Exploring a nanobody interface with RidA

The surface this nanobody covers is mostly helical, edged by loops, and mixes charged side chains with aromatic and aliphatic ones. It belongs to the enamine deaminase RidA from Alphaproteobacteria. Every structure here, and every gain, loss or tie, is a computational estimate, not a measurement.

Target: MIEHLTFSDGPKRVGPFSHAVKSDTYLFVTGQMPTLENEPSKLVSNDIRDQTHQVIKNLSTVLKKSNVPWENIIFVRIYLVNFQDFDIVNKIYETYFSKDKLPARTCIGVTGLAVGASIEIDLIAKT

Starting nanobody: QVQLQESGGGLVAAGGSLRLSCAASGNTDKIFVTGWYRQAPGKERELVASINFVDKTNYADSVKGRFTISRDNAKNTVYLAMASLKPEDTAVYYCAALTLSSPPSLTVFTEEDAYWGQGTQVTVSS

Co-folded model of the target and the binder:
């Protein structure tokens, strides 16, 4: 069974996508920008540290509304416009996970992200 | 922009329990991590416990198994349940919250970038 999840009070969607898609026991969460929840074209700031916290906050909102615990994340993809941000992003990222429950992960550099963001993250979780 | 108010401190006998509360007001939706620090006379301020918005917790080794940090989002309040108290736990306990700084702050999360409460005294008698 495939369920397309959209929420009226989650991070505002500005394009042709769901907040998440549930397929059997997996939840696929749409890539989040570091935008303010009610202002989808406004970055929290130009600071990569702030953007990393905010994108994780936006992901956590979608997981909560999907009734999926944060601990059930199994795979994370991180997209960086400036790969020199890798170490700073990792330092912040690791504060959100237990050392014994780290998800699988891909982190890559890209030429650009929507809204002029420096970071985007998507994830897959087990329901 | 964020105000923190601590409560629950006091005098308690060794082996006893206390529960500290840290109520947050203001721009609380910007808080990413809340923690408890303590400072004994003549010592450096040290982290005791912290909790972030996905409920990941951290504890100092000296308090693991005895202290529990928790959050009530409806009340914007973070608690520190302190059990099996020892005289060496005597200190002023401070609540601190890390938030996004004003642009263009390039926040490295340090104690100096946090909002602090006024502190609450915990005294453990032998």
């Amino acid at each position: 069974m495939i369920e397309h999840l959209t929420f009226s009070d989650g991070p505002k969607r500005v394009g042709p996508f769901s907040h998440a898609v549930k397929s059997d026991t997996y939840l696929f969460v749409t890539g989040q920008m570091p935008t303010l929840e009610n202002e989808p074209s406004k970055l929290v700031s130009n600071d990569i540290r702030d953007q990393t916290h905010q994108v994780i906050k936006n992901l956590s909102t979608v997981l909560k509304k999907s009734n999926v615990p944060w601990e059930n994340i199994i795979f994370v993809r991180i997209y960086l416009v400036n790969f020199q941000d890798f170490d700073i992003v990792n330092k912040i990222y690791e504060t959100y996970f237990s050392k014994d429950k780290l998800p699988a992960r891909t982190c890559i550099g890209v030429t650009g992200l929507a809204v002029g963001a420096s970071i985007e993250i998507d994830l897959i979780a087990k329901t | 922009q964020v105000q923190l108010q601590e409560s629950g401190g006091g005098l308690v006998a060794a082996g006893g329990s206390l529960r500290l509360s840290c109520a947050a007001s203001g721009n609380t939706d910007k808080i990413f991590v809340t923690g408890w620090y303590r400072q004994a006379p003549g010592k450096e301020r040290e982290l005791v416990a912290s909790i972030n918005f996905v409920d990941k917790t951290n504890y100092a080794d000296s308090v693991k198994g005895r202290f529990t940090i928790s959050r009530d989002n409806a009340k914007n309040t973070v608690y520190l349940a302190m059990a099996s108290l020892k005289p060496e736990d005597t200190a002023v306990y401070y609540c601190a919250a890390l938030t996004l700084s004003s642009p263009p702050s390039l926040t490295v999360f340090t104690e100096e970038d946090a909002y602090w409460g006024q502190g609450t005294q915990v005294t453990v008698s032998s």

Numbering runs sequentially along each chain, with no antibody scheme. Mutations are always in the binder. Each mutant is built on, and compared with, the best design so far, initially the starting nanobody.

1. Problem: What happens on changing asparagine 52 to aspartate and phenylalanine 53 to leucine in CDR2? Solution: The predicted effect is neutral, so neither is kept. Asp52 still rests against target Tyr96 but loses the hydrogen bond to Thr95's backbone. Leu53 holds target Lys57 and Tyr96, trading Ile56 and Ser60 for His53. A new salt bridge from binder Asp55 to target Lys64 may offset the losses.

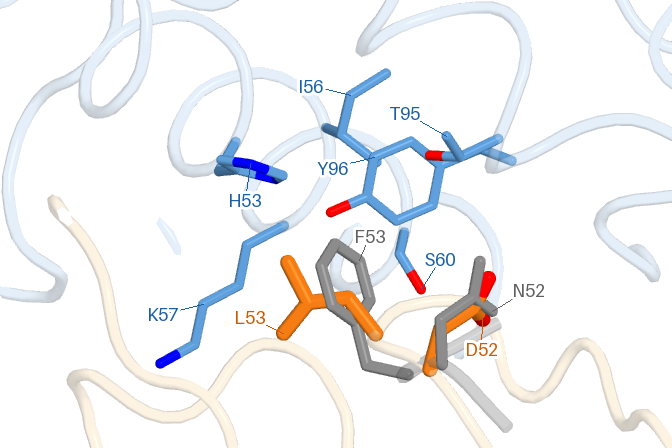
Asparagine 52 to aspartate and phenylalanine 53 to leucine near target Lys57, Thr95 and Tyr96, with old side chains gray, new ones orange and target residues blue. Throughout, dashed lines are the polar contacts of just the one model drawn; some don't hold up in repeat predictions, and the text doesn't count them.

2. Problem: How about asparagine 52 to methionine with phenylalanine 53 to histidine? Solution: This mutant is far inferior by the score and cannot be placed reliably. Methionine cannot reproduce asparagine's hydrogen bond, and histidine may be too polar beside target Ile56 and Tyr96.

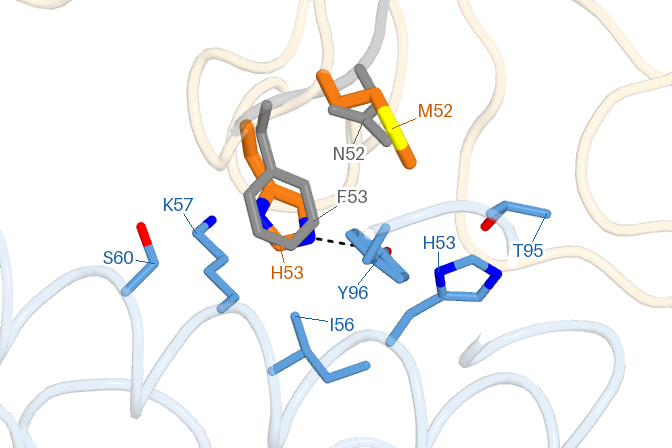
Asparagine 52 to methionine and phenylalanine 53 to histidine near target Ile56, Thr95 and Tyr96.

3. Problem: In CDR3, what do serine 105 to tyrosine and leucine 106 to glutamate do? Solution: Predicted binding is about unchanged, and neither is retained. Both original residues lacked lasting target contacts. Tyr105 now leans on target Arg49, without evident benefit, while Glu106 finds no steady partner.

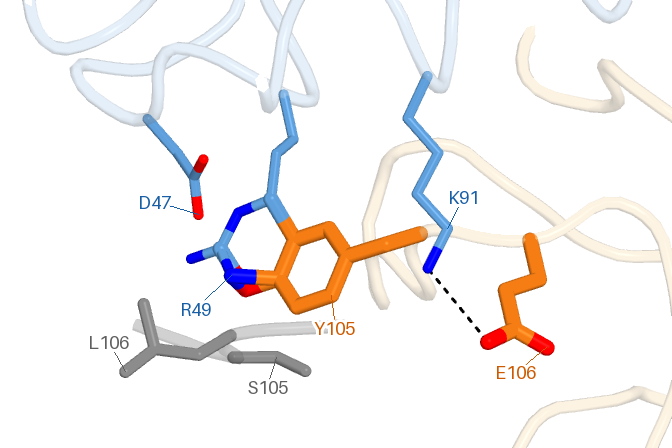
Serine 105 to tyrosine and leucine 106 to glutamate near target Arg49, with the old binder laid onto the new pose.

4. Problem: What follows from asparagine 52 to histidine plus phenylalanine 109 to leucine in CDR3? Solution: The pair is computed to be highly unfavorable, and the binding mode becomes uncertain. Phe109 had no stable target contact, so suspicion falls on a ring replacing the small amide beside target Thr95.

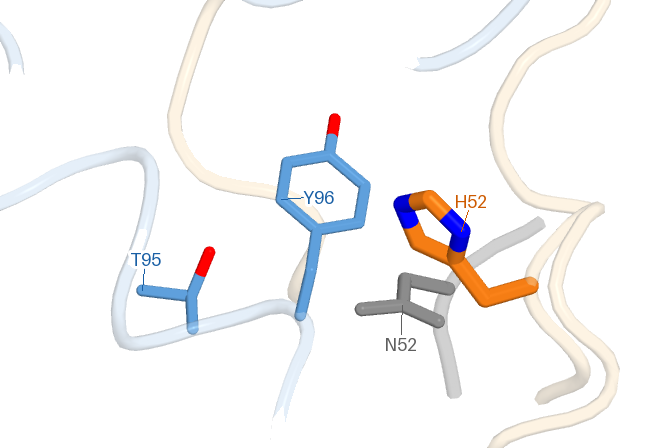
Asparagine 52 to histidine beside target Thr95 and Tyr96.

5. Problem: How do threonine 107 to phenylalanine and valine 108 to tryptophan fare in CDR3? Solution: The mutant is expected to be a weaker binder, with no dependable placement. Neither original residue steadily touched the target, so lost contacts cannot explain this; two large rings might disturb the loop.

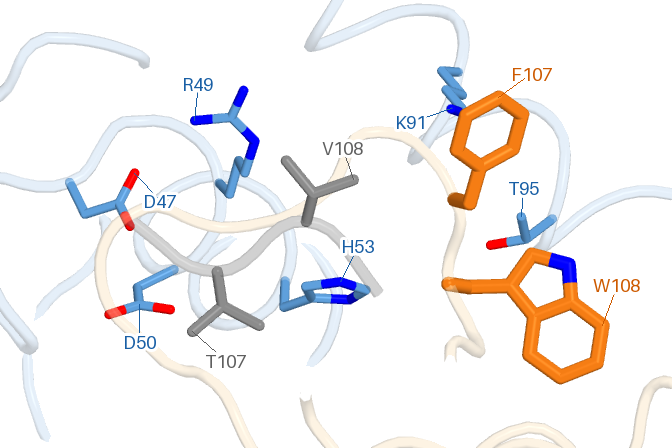
Threonine 107 to phenylalanine and valine 108 to tryptophan, laid onto the earlier pose near target Arg49 and Lys91.

6. Problem: What about valine 54 to phenylalanine in CDR2 with leucine 100 to asparagine in CDR3? Solution: The predicted effect is strongly negative, leaving the pose unresolved. Val54 nestled against target Trp70 and Tyr96, where a ring may not fit. Leu100 only grazed target Val44, Asp50 and Gln54, but its replacement could also contribute.

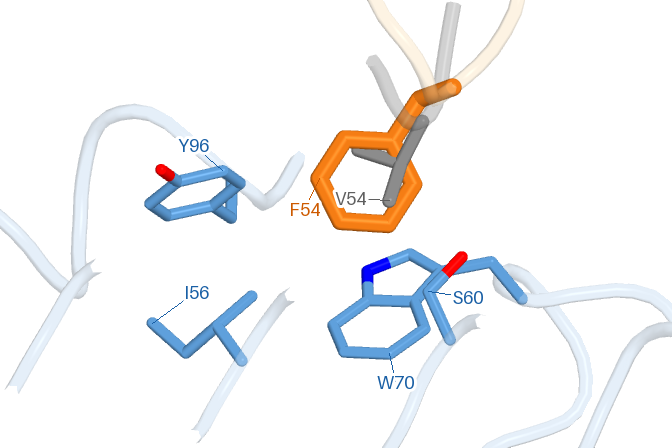
Valine 54 to phenylalanine beside target Trp70 and Tyr96.

7. Problem: What comes of phenylalanine 32 to leucine in CDR1 with phenylalanine 109 to leucine? Solution: The score is about level, and the best design so far stands. Leu32 meets target His53 as the ring did, Leu109 makes no lasting contact, and binder Pro104 gains one with target Arg49. Tolerance of Leu109 here further implicates His52 in mutant 4.

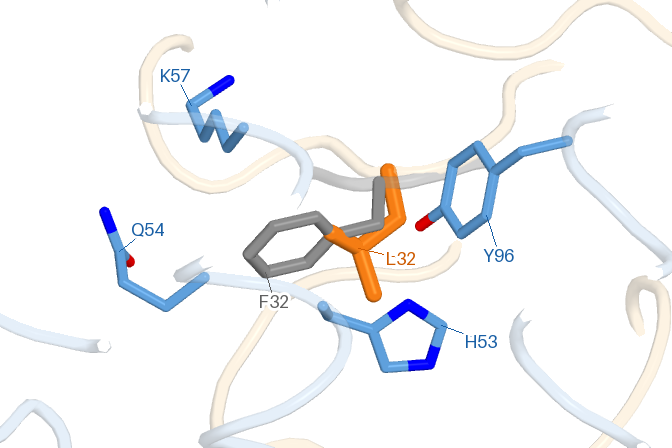
Phenylalanine 32 to leucine beside target His53.

8. Problem: What if phenylalanine 32 to histidine accompanies phenylalanine 53 to leucine? Solution: The combination is computed to be favorable, and both mutations carry forward. His32 stays against target His53, while Leu53 keeps Lys57 and Tyr96 but gives up Ile56 and Ser60. The binder shifts, perhaps settling better with smaller side chains, though the contacts alone do not explain the gain.

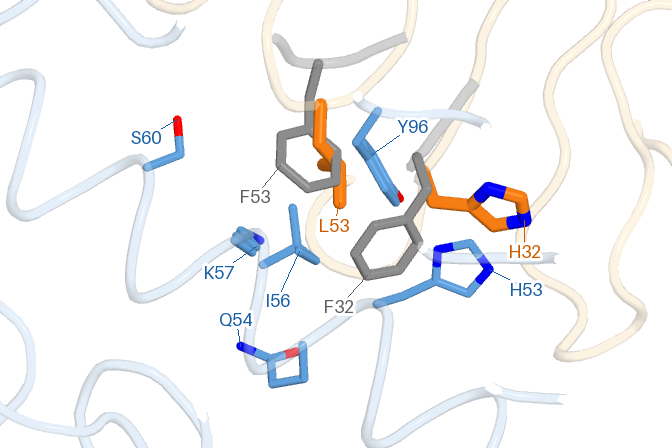
Phenylalanine 32 to histidine and phenylalanine 53 to leucine near target His53, Lys57 and Tyr96.

9. Problem: What results from leucine 53 to asparagine with leucine 100 to phenylalanine? Solution: These are predicted to diminish binding sharply, and no trustworthy pose emerges. Leu100 merely brushed target Asp50, whereas Leu53 lay against Lys57 and Tyr96. A short polar amide probably replaces that nonpolar packing poorly, though Phe100 may share the blame.

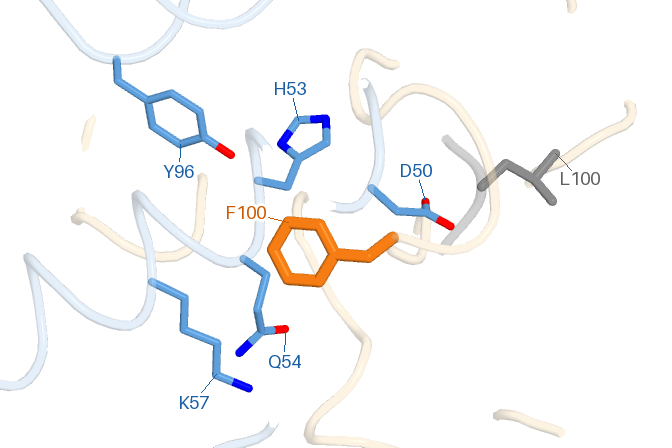
Leucine 100 to phenylalanine, laid onto the earlier pose near target Asp50, His53 and Gln54.

10. Problem: How do leucine 100 to tyrosine and phenylalanine 109 to tyrosine compare? Solution: They are predicted to boost binding greatly, and both are kept. Where leucine skimmed target Asp50, Tyr100 packs against Val44, Asp50, His53 and Gln54 and hydrogen-bonds to Gln54. A ring with a hydroxyl seems well matched to this largely polar patch. Binder Leu53 also reaches target Ile56. Tyr109 has no steady contact, making Tyr100 the likelier cause, although neither is tested alone.

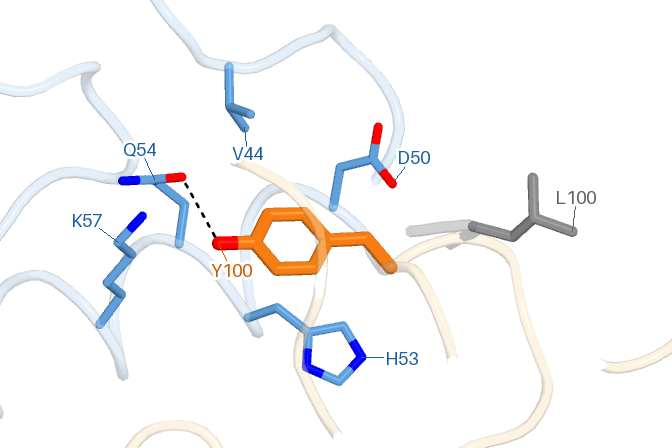
Leucine 100 to tyrosine among target Val44, Asp50, His53 and Gln54.

11. Problem: What do tyrosine 100 to histidine and proline 104 to valine bring to CDR3? Solution: The mutant is inferior by the score. His100 only grazes target Asp50 and His53 and loses the Gln54 hydrogen bond, suggesting too short a reach. Val104 presses on target Thr95, which proline only brushed along with Lys91, and binder Leu53 swaps target Ile56 for His53.

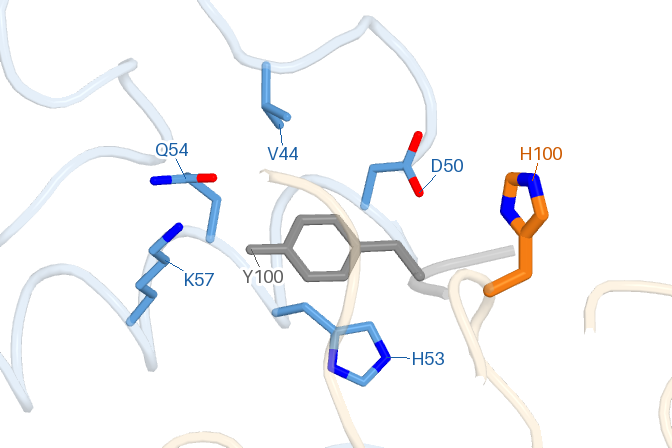
Tyrosine 100 to histidine near target Asp50, His53 and Gln54.

12. Problem: And leucine 53 to valine with tyrosine 100 to threonine? Solution: A much weaker binder is expected. Val53 retains target Tyr96 but loses Ile56 and Lys57. Thr100 touches target Asp50 and His53 and hydrogen-bonds to Asp50, yet misses Val44 and Gln54. That bond apparently cannot repay the packing lost by shortening both side chains.

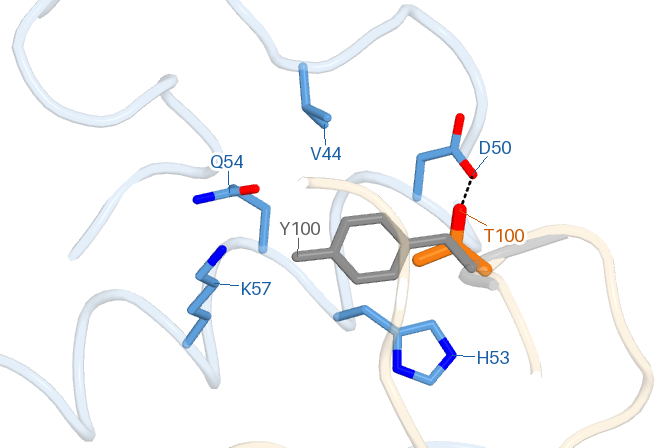
Tyrosine 100 to threonine near target Asp50, His53 and Gln54.

13. Problem: Where do leucine 53 to isoleucine and proline 104 to leucine lead? Solution: The predicted effect is negative. Ile53 keeps target Lys57 and Tyr96 but loses Ile56, while Leu104 turns proline's glancing contacts into packing against target Lys91 and Ile92. Isoleucine's branching may fit less well, or CDR3 may miss proline's rigidity.

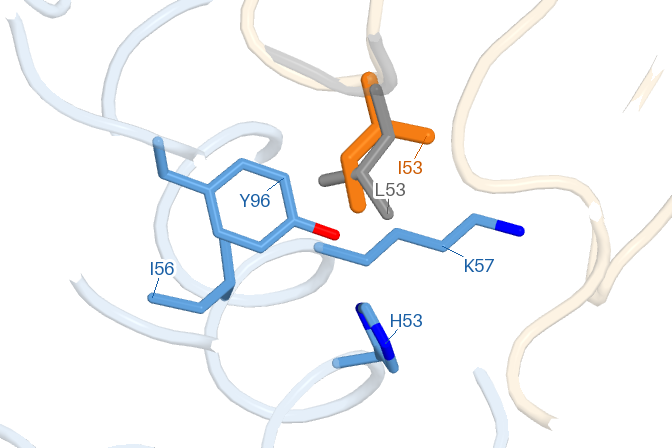
Leucine 53 to isoleucine near target Ile56, Lys57 and Tyr96.

14. Problem: What is the effect of lysine 30 to proline in CDR1 with asparagine 52 to arginine? Solution: It is computed to be very unfavorable, with no credible docking position. Proline cannot keep Lys30's salt bridge to target Asp50, and arginine is probably too long for Asn52's place beside target Thr95.

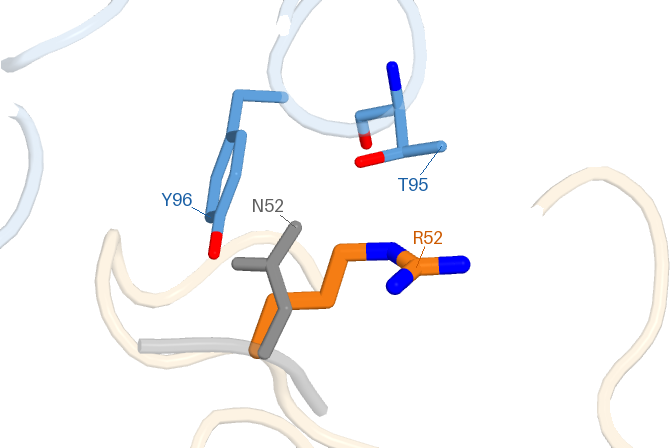
Asparagine 52 to arginine beside target Thr95 and Tyr96.

15. Problem: How does CDR2 respond to asparagine 52 to glutamine and lysine 56 to tyrosine? Solution: By the score the mutant is far inferior, and its placement is uncertain. Glutamine's extra carbon may misplace the amide that bonded to target Thr95. Tyrosine could also crowd target Tyr96 and Phe97, where flexible Lys56 lay.

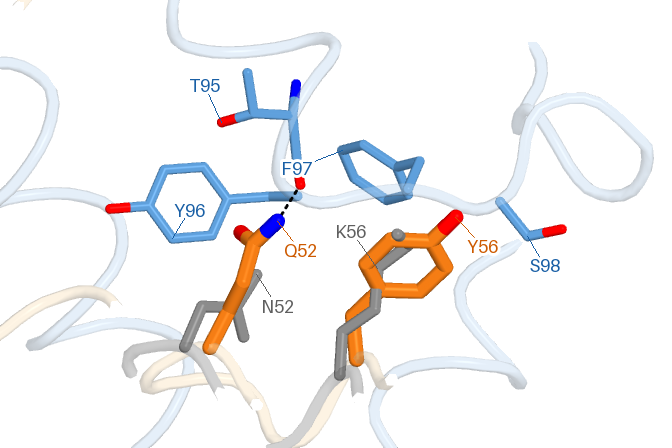
Asparagine 52 to glutamine and lysine 56 to tyrosine near target Thr95, Tyr96 and Phe97.

16. Problem: What happens with lysine 30 to valine and leucine 53 to asparagine? Solution: Predicted binding is greatly diminished, and no convincing pose remains. Valine removes the charge paired with target Asp50, and asparagine puts a polar group where leucine met Ile56, Lys57 and Tyr96. Either could be responsible.

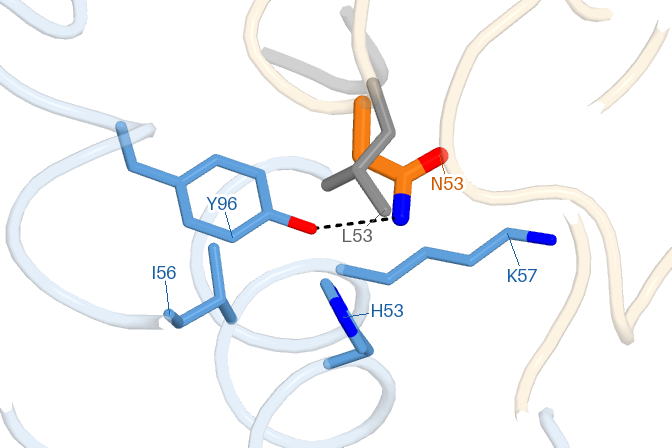
Leucine 53 to asparagine near target Ile56, Lys57 and Tyr96.

17. Problem: What do valine 108 to arginine and threonine 110 to valine do in CDR3? Solution: A stronger binder is expected, and both are kept. Neither position steadily contacts the target before or after, and binder Leu53 even loses target Ile56. The contacts leave this gain unexplained; an effect on loop shape is possible.

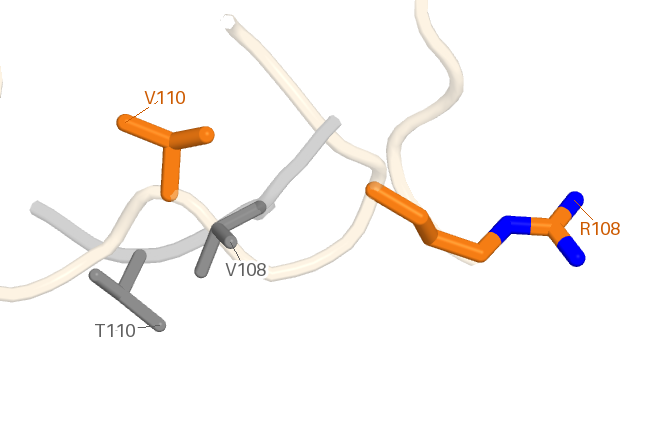
Valine 108 to arginine and threonine 110 to valine, with no target residue near enough to draw.

Mutant 17 is the best overall, far superior to the start by the score, with a confidently modelled interface. It carries His32, Leu53, Tyr100, Arg108, Tyr109 and Val110.

Final nanobody: QVQLQESGGGLVAAGGSLRLSCAASGNTDKIHVTGWYRQAPGKERELVASINLVDKTNYADSVKGRFTISRDNAKNTVYLAMASLKPEDTAVYYCAALTYSSPPSLTRYVEEDAYWGQGTQVTVSS

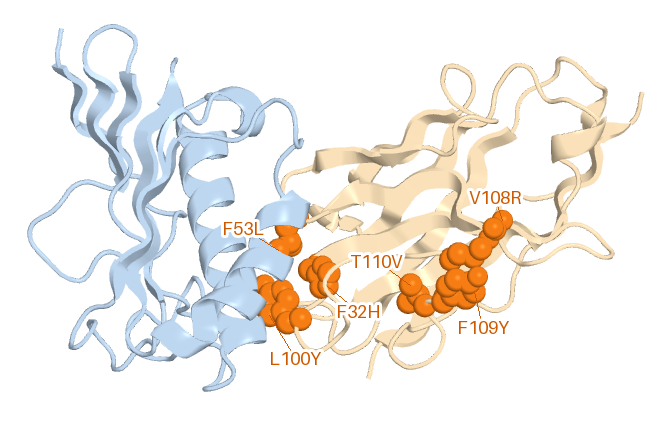
The final complex, with the target pale blue, the binder pale orange and side chains that differ from the start as orange spheres.

What does this target want? The predictions favor tyrosine at binder position 100, spanning target Val44, Asp50, His53 and Gln54; mutants shortening it lose ground. Around target Tyr96, they favor a compact polar residue at 52 (asparagine, with aspartate tolerated), leucine or phenylalanine at 53, and the original Val54 and Lys56. Position 32 accepts histidine, leucine or phenylalanine against target His53.

At the edges, the final model pairs binder Lys30 with target Asp50 and binder Asp55 with target Lys64, although framework Arg71 brings a like charge near that lysine. Binder Asp29 and Ser101 make backbone hydrogen bonds to target Lys57 and Arg49, and Pro104 rests on target Ile92.

The predictions disfavor larger residues at 52, polar or beta-branched ones at 53, added bulk at 54 or 56, paired rings at 107 and 108, and replacing Lys30 or Pro104. Because the mutations come in pairs, each preference remains an inference.